# Reading a helical face of TsaB, one replacement at a time

The surface at stake is mostly helical. Greasy side chains run through its middle, among them Leu49, Leu63, Ala86, Ile91, Val94 and Leu95. Charged residues such as Asp53, Arg82 and Lys89 sit around them, and a loop carrying Asn96 and Lys97 lies at one end. It belongs to bacterial TsaB, the tRNA (adenosine(37)-N6)-threonylcarbamoyltransferase complex dimerization subunit type 1, which helps cells make a modified base in tRNA.

Target sequence: MGMKEGVEGVKILTLDSSSLSGSVSLCQGETLVAESLLNIRSTHSEKLLKQVDHLLEETGWRLADLDLLAVVTGPGSFTGLRIGIATIKGIAQVLNKPVVPISALQAVAMNLPLSPIPICAFLDARKSEVYTQLFEWHQTSGPVAIGDPAVLPPEQLLQKLSGPVALVGDGVFLYRQMIEDVLAAQALIPVAPVHQLCAAKASWLALQTYQSGLLQGAAEILPTYIRPSDAELNLSKNKAVNVRVNC

The binder is a 71-residue miniprotein with three helices touching the target.

Starting binder sequence: MSDEEKYFVLETAIILFKNNPELLKYSKKQPNYEKFIKEVKELAESPENSPEVRANARKLLKLIEELEKKQ

A model of the two together, with the target as the first chain:
Amino acid sequence: MGMKEGVEGVKILTLDSSSLSGSVSLCQGETLVAESLLNIRSTHSEKLLKQVDHLLEETGWRLADLDLLAVVTGPGSFTGLRIGIATIKGIAQVLNKPVVPISALQAVAMNLPLSPIPICAFLDARKSEVYTQLFEWHQTSGPVAIGDPAVLPPEQLLQKLSGPVALVGDGVFLYRQMIEDVLAAQALIPVAPVHQLCAAKASWLALQTYQSGLLQGAAEILPTYIRPSDAELNLSKNKAVNVRVNC
Amino acid sequence: MSDEEKYFVLETAIILFKNNPELLKYSKKQPNYEKFIKEVKELAESPENSPEVRANARKLLKLIEELEKKQ
């Protein structure tokens, strides 16, 4: 029984499109009510909204009943992050509801609850790099960061790790052999489905922020970029445009 | 916001109101509604925005007007 007083009825819609998959969840307090994941490497606002509409229809919830919105803001796919953030901003504008930004690194660490060893979030950053951050699992606080987020070649990261570590995230699929070569028995790698970032687990992190009272309006939500994306760099080269930052 | 983000925010609002017409009554009661409409009008009128953004802004305003007539 981890539910705290005052948040049991809070209705939360959470979106994640940080990795080109689309994930949506409806939670009431800590209870997962419905979730949808489409891991088809296609992220469009229309597809995310279809997932939302489907869940609302099946649960009988109305958009007006939502208390809180949440979105994974990265690090992750430049295109995917923009789509997810724009979608949640559109919903938030229509509903006038707060939005909680969620770290993709912390969200994937939620997949290893109660880990007795450090959790290394290990997300594919393309260009032979990974997004990473170390966490410890605290029983009541969930994954607590014990280092800053970073992007670097996986071999450099793995050579810095000492002692047993659990690795979680889609980077594992690309670098499993390297992880085994460098860390051997010190690497604990869970079975394949555990590496999928899902909005439902991110929703719990949003509830913690809601309980703390640190809420943001839709206009304040920004993607977390550790490294400029290829699309952002290509846009800069292709036109000299003053990007309007107010919305 | 980039033109792409503006486009998708507008597209999301269009889809929400199309699929949930009663949501307009709720949205109109919110303190941000007048600011929201003003911003959509500015998006529709500003030549700095792409044709696609301006078109979606106008589409949203037309949809809202049509829904208001049904209430």

Helix 1 lays Val9, Thr12, Ile15, Leu16 and Phe17 across the greasy middle, while Glu4 and Glu5 pair with the target's Arg82 and Lys89. Helix 2 adds Leu23, Tyr26 and Ser27. Helix 3 brings Asn32 and Phe36 to the target's Gln93.

Every structure and ranking here is a model's opinion of the interface, not a laboratory measurement. Each round tries one replacement on the running best, which changes only when a variant outranks it.

## 1. Q71M

Gln71 is the binder's last residue, in a loop. Replacing it with methionine matches the running best in silico, and the starting design stays. Neither side chain holds a steady contact with the target, so swapping a polar one for a greasy one has little at the interface to alter.

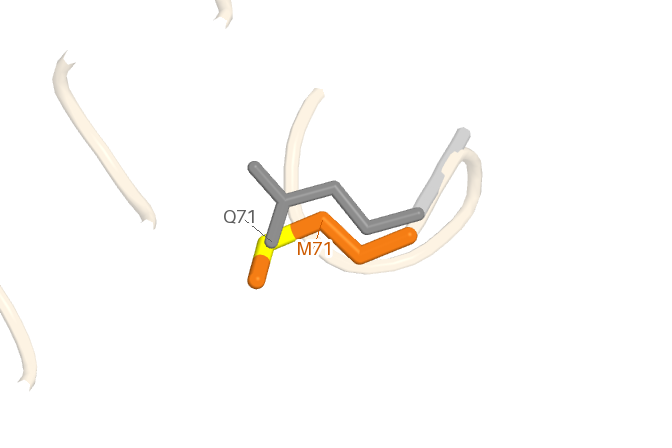
Close-up of Q71M, with the old side chain in gray and the new one in orange; no target residue (blue in these views) is close enough to be drawn. Here and below, any dashes link polar atoms that lie close in one sampled model; some don't hold up in repeat predictions, and the text doesn't count them.

## 2. N32Q

Asn32 sits in helix 3, and glutamine keeps its amide but adds length. N32Q underperforms in silico by a wide margin and is dropped. Asn32 hydrogen-bonds to the backbone of the target's Gln93 and packs against Asn96. Gln32 still packs there, but its hydrogen bond now goes to Asn96 and the one to Gln93 is gone. The longer side chain probably fits this spot less well.

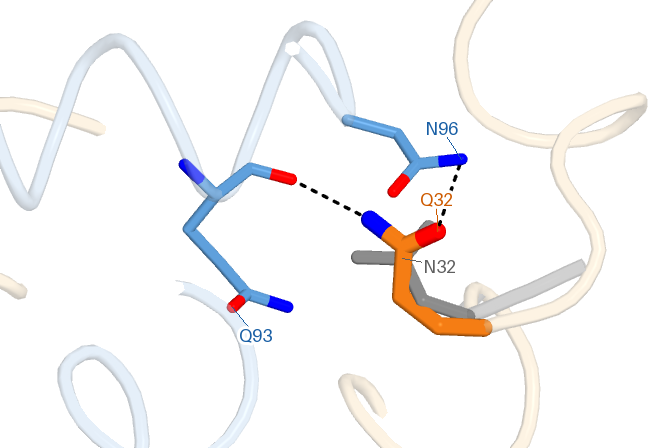
Close-up of N32Q near the target's Gln93 and Asn96, with the old binder laid onto the new pose.

## 3. N19R

Asn19 lies in helix 1, near its end. With arginine there, the design performs about as well as the running best in silico, so Asn19 stays. The asparagine hydrogen-bonds to the target's Asp53; the arginine forms a salt bridge with the same residue. Opposite charges suit each other, but here the new pairing seems only to replace the old bond, with no predicted gain.

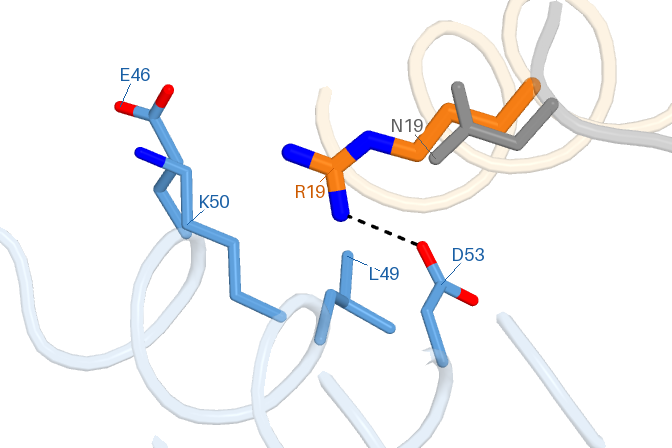
Close-up of N19R beside the target's Glu46, Leu49, Lys50 and Asp53.

## 4. N32Y

Back at position 32, the replacement is now a large aromatic residue. N32Y falls far short of the running best in silico, and Asn32 is kept. Tyr32 gains hydrogen bonds to the backbone of the target's Val94 and Leu95, and it packs on Leu95 and Asn96. In exchange, the bond to the Gln93 backbone disappears, and the binder's Gln30 loses its packing on Asn96. The likely problem is bulk: the new contacts come at the expense of the existing arrangement.

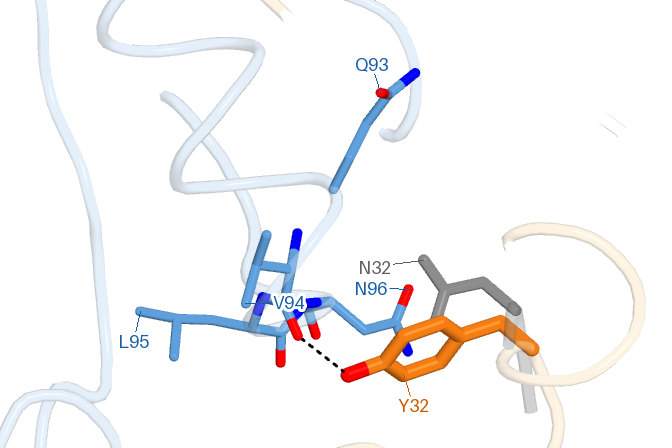
Close-up of N32Y against the target's Gln93, Val94, Leu95 and Asn96.

## 5. L16N

Leu16 is in the middle of the helix 1 contact surface. Putting asparagine there is heavily penalized: L16N underperforms by a large margin in silico and goes no further. Leu16 packs against the target's Ile91 and Val94. With Asn16, the model can no longer place the binder with confidence, so there are no new contacts worth reading. A polar side chain facing greasy neighbors is the probable reason.

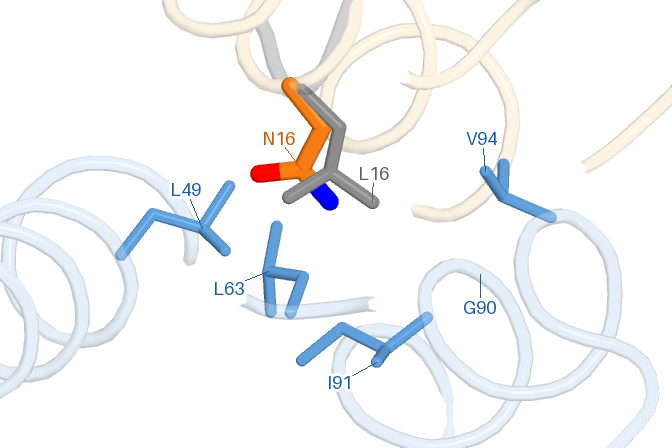
Close-up of L16N, laid onto the earlier design's pose, near the target's Leu49, Leu63, Gly90, Ile91 and Val94.

## 6. P31H

Pro31 is in the loop between helices 2 and 3. P31H underperforms in silico, plainly though not drastically, and the proline remains. Both the proline and the histidine make only marginal contact with the target's Asn96, so the contacts don't explain the drop.

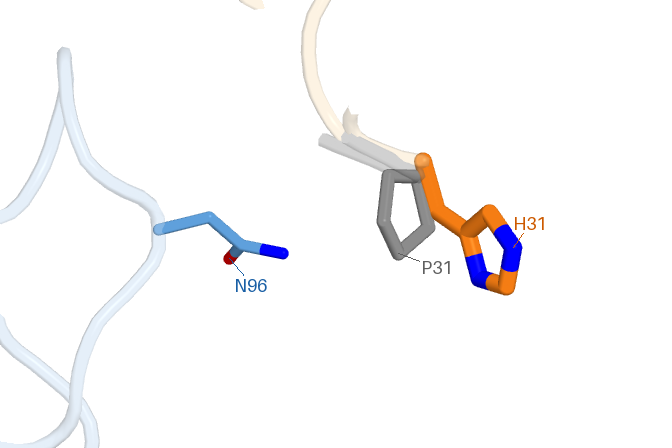
Close-up of P31H beside the target's Asn96.

## 7. S46V

The binder's Ser46, not to be confused with the target's Glu46, sits in a loop. Changing it to valine leaves the design level with the running best in silico, and the serine stays. Neither residue has a lasting contact with the target. Trading a small polar side chain for a small greasy one makes no visible difference to the interface.

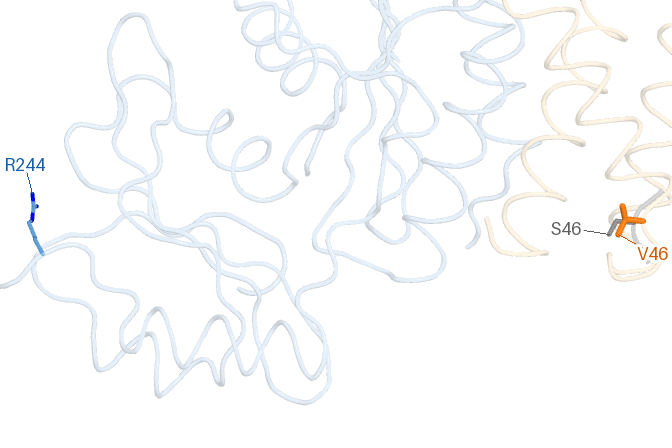
Close-up of S46V, with the target's Arg244 the only target residue drawn.

## 8. N20D

Asn20 occupies the short loop between helices 1 and 2. Aspartate has nearly the same shape but carries a negative charge. N20D outperforms the running best in silico and is carried forward. The contacts tell only part of the story: Asn20 grazes the target's Asp53 and Leu63, while Asp20 holds no steady contact, and the binder's Ser27 now also packs on Val94. The new charge may be helped by the nearby positive Arg62 of the target, though no firm pairing appears in this pose.

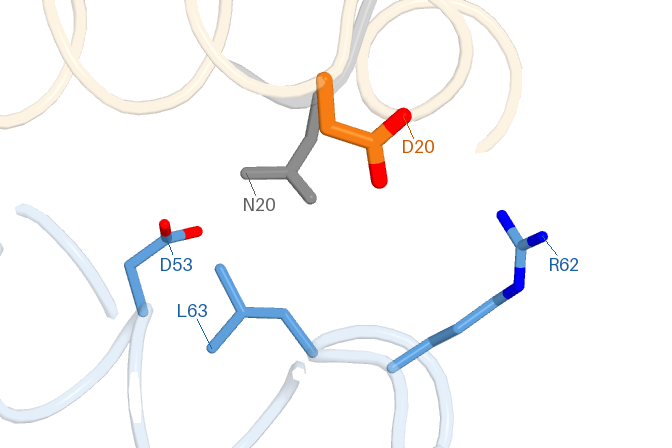
Close-up of N20D near the target's Asp53, Arg62 and Leu63.

## 9. E11D

Glu11 is in helix 1, and aspartate keeps its charge on a shorter side chain. E11D ties with the running best in silico, which keeps its Glu11 alongside the new Asp20. Neither version settles against the target, so shortening the side chain takes no contact away.

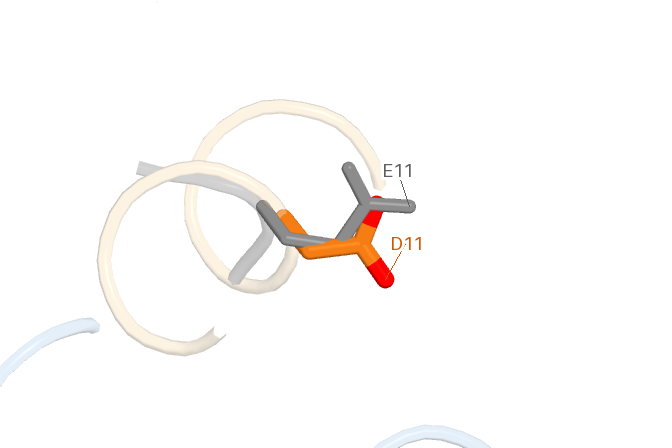
Close-up of E11D, where no target residue is close enough to be drawn.

## 10. S27W

Ser27, in helix 2, is small; tryptophan is the largest side chain available. S27W underperforms severely in silico and is rejected. Ser27 hydrogen-bonds to the backbone of the target's Val94 and packs on that residue. Trp27 bonds to the backbone of Gln93 instead and packs on both Gln93 and Val94. Elsewhere, Asp20 gains a salt bridge with Arg62 and Tyr26 a hydrogen bond to the backbone of Leu95, but Glu11 ends up near the target's Glu46, which has the same charge. More contacts don't mean a better prediction here, probably because so large a side chain shifts the fit around it.

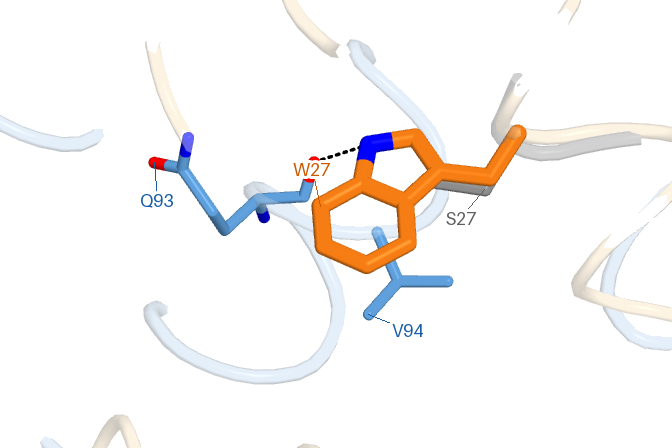
Close-up of S27W against the target's Gln93 and Val94.

## 11. V9P

Val9 is part of helix 1. Proline in its place underperforms in silico, and the valine is retained. Both residues pack on the target's Ala86, so the contact itself survives. The cost more likely lies in the binder, since proline tends to disrupt a helix when placed inside one.

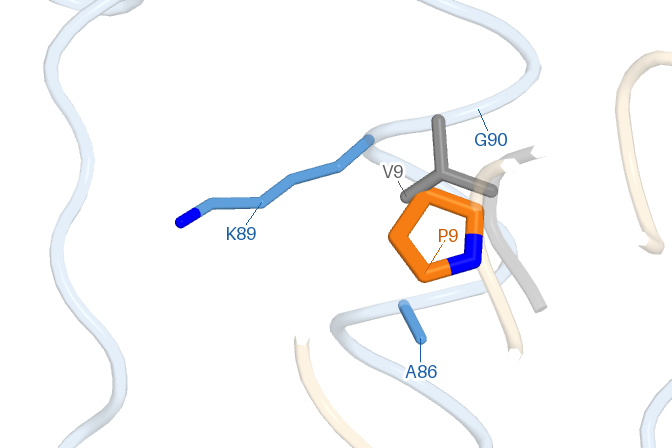
Close-up of V9P near the target's Ala86, Lys89 and Gly90.

## 12. F8I

Phe8 is one residue earlier in helix 1. Isoleucine there is greasy too, but smaller and not aromatic. F8I outperforms the running best in silico, so it joins N20D in the design. Phe8 only skims the target's Ser45 and Ala86, whereas Ile8 packs on Ile83 and Ala86. Its neighbors gain as well: Glu5 packs on Ala86, Val9 on Gly90 and Thr12 on Ile91. The smaller side chain may let helix 1 sit more snugly.

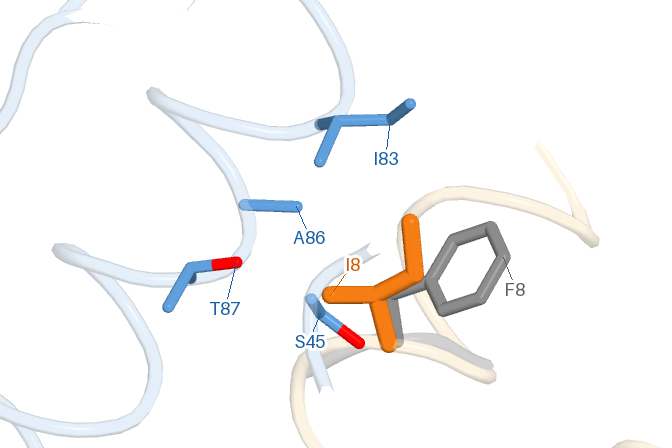
Close-up of F8I beside the target's Ser45, Ile83, Ala86 and Thr87.

## 13. E22P

Glu22 falls in the first turn of helix 2. Changing it to proline gives a design on a par with the running best in silico, and Glu22 is kept. The glutamate touches the target's Arg62 only in passing, and the proline has no steady contact. Proline is usually tolerated in a helix's first turn, which may be why this one does no predicted harm.

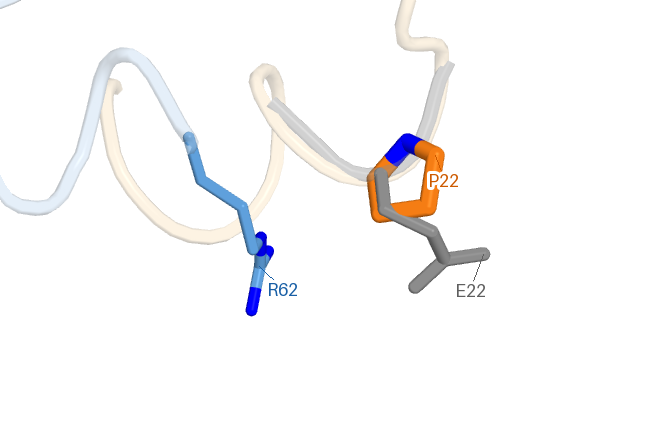
Close-up of E22P near the target's Arg62.

## 14. N19L

Position 19 returns, this time with a greasy leucine. N19L neither gains nor loses ground in silico, so Asn19 stays. In the current pose Asn19 makes only slight contact with the target's Asp53. Leu19 packs on it, while the binder's Glu5 stops packing on Arg82. Greasy packing against a charged residue is a modest prize at best, which fits the flat result.

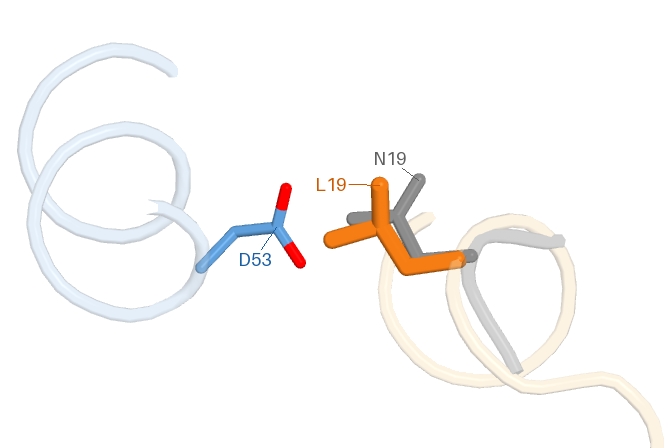
Close-up of N19L beside the target's Asp53.

## 15. I15Q

Ile15, in helix 1, packs on the target's Leu49. Glutamine there is about equal to the running best in silico, and the isoleucine is kept. Gln15 still packs on Leu49, and Ile8 additionally reaches Ser45. The preserved contact may explain why a polar side chain is accepted here.

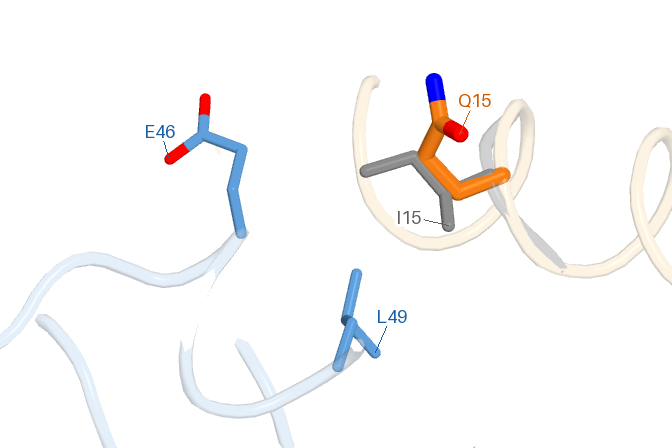
Close-up of I15Q near the target's Glu46 and Leu49.

## 16. N19Q

Glutamine at position 19 extends the asparagine while keeping its amide. N19Q is another draw in silico, and Asn19 is retained. Gln19 packs on the target's Asp53, where Asn19 only brushes it. The extra reach seems to add little.

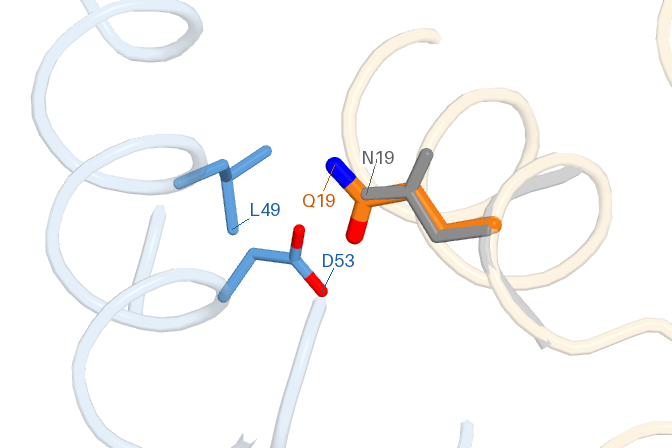
Close-up of N19Q beside the target's Leu49 and Asp53.

## The overall best

The best design is the starting binder plus N20D and F8I, and it far outperforms the start in silico.

Final binder sequence: MSDEEKYIVLETAIILFKNDPELLKYSKKQPNYEKFIKEVKELAESPENSPEVRANARKLLKLIEELEKKQ

In its confidently predicted interface, Asp20 forms a salt bridge with the target's Arg62, and Ile8 packs on Ile83 and Ala86. Glu4 and Glu5 both pair with Arg82.

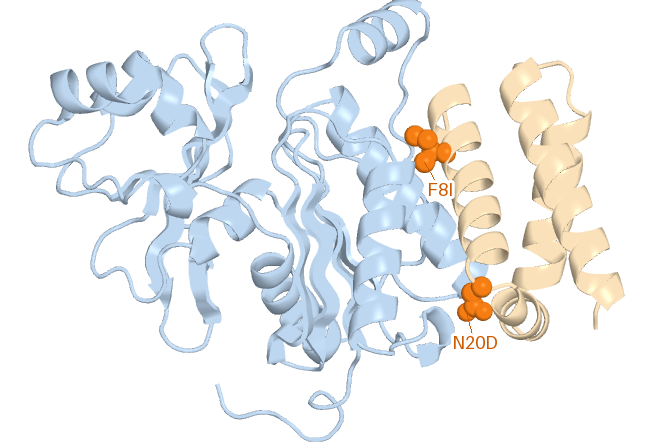
The whole final complex, with the target in pale blue, the binder in pale orange and the side chains that differ from the start, at positions 8 and 20, as orange spheres.

## What this target wants from a binder

The predictions favor a greasy strip on helix 1. Leu16 matters most among the positions tested there, facing Ile91 and Val94, and a polar asparagine in its place is strongly disfavored. Position 8 favors isoleucine over phenylalanine, so fit counts as well as greasiness. Position 15 is more relaxed, accepting glutamine as readily as isoleucine.

Where the binder meets the backbone of Gln93 and Val94, the predictions favor small polar side chains. Asn32 outranks both glutamine and tyrosine, and each of those loses its bond to Gln93. Ser27 outranks tryptophan. Bulk is best avoided at both positions, even when it brings new contacts.

Charge helps most plausibly near Arg62, where aspartate at position 20 is favored, although the pairing was not steady when that replacement was first made. Near Asp53, position 19 is forgiving: asparagine, arginine, leucine and glutamine all rank about the same.

Proline depends on its place. It is disfavored at position 9 within helix 1, tolerated at position 22, and preferred to histidine at position 31 for reasons the contacts don't show. Positions 11, 46 and 71, which hold no steady contact, barely respond to the replacements tried. Leu23, Tyr26 and Phe36 also make predicted contacts, but no replacement tests them, so their importance remains open.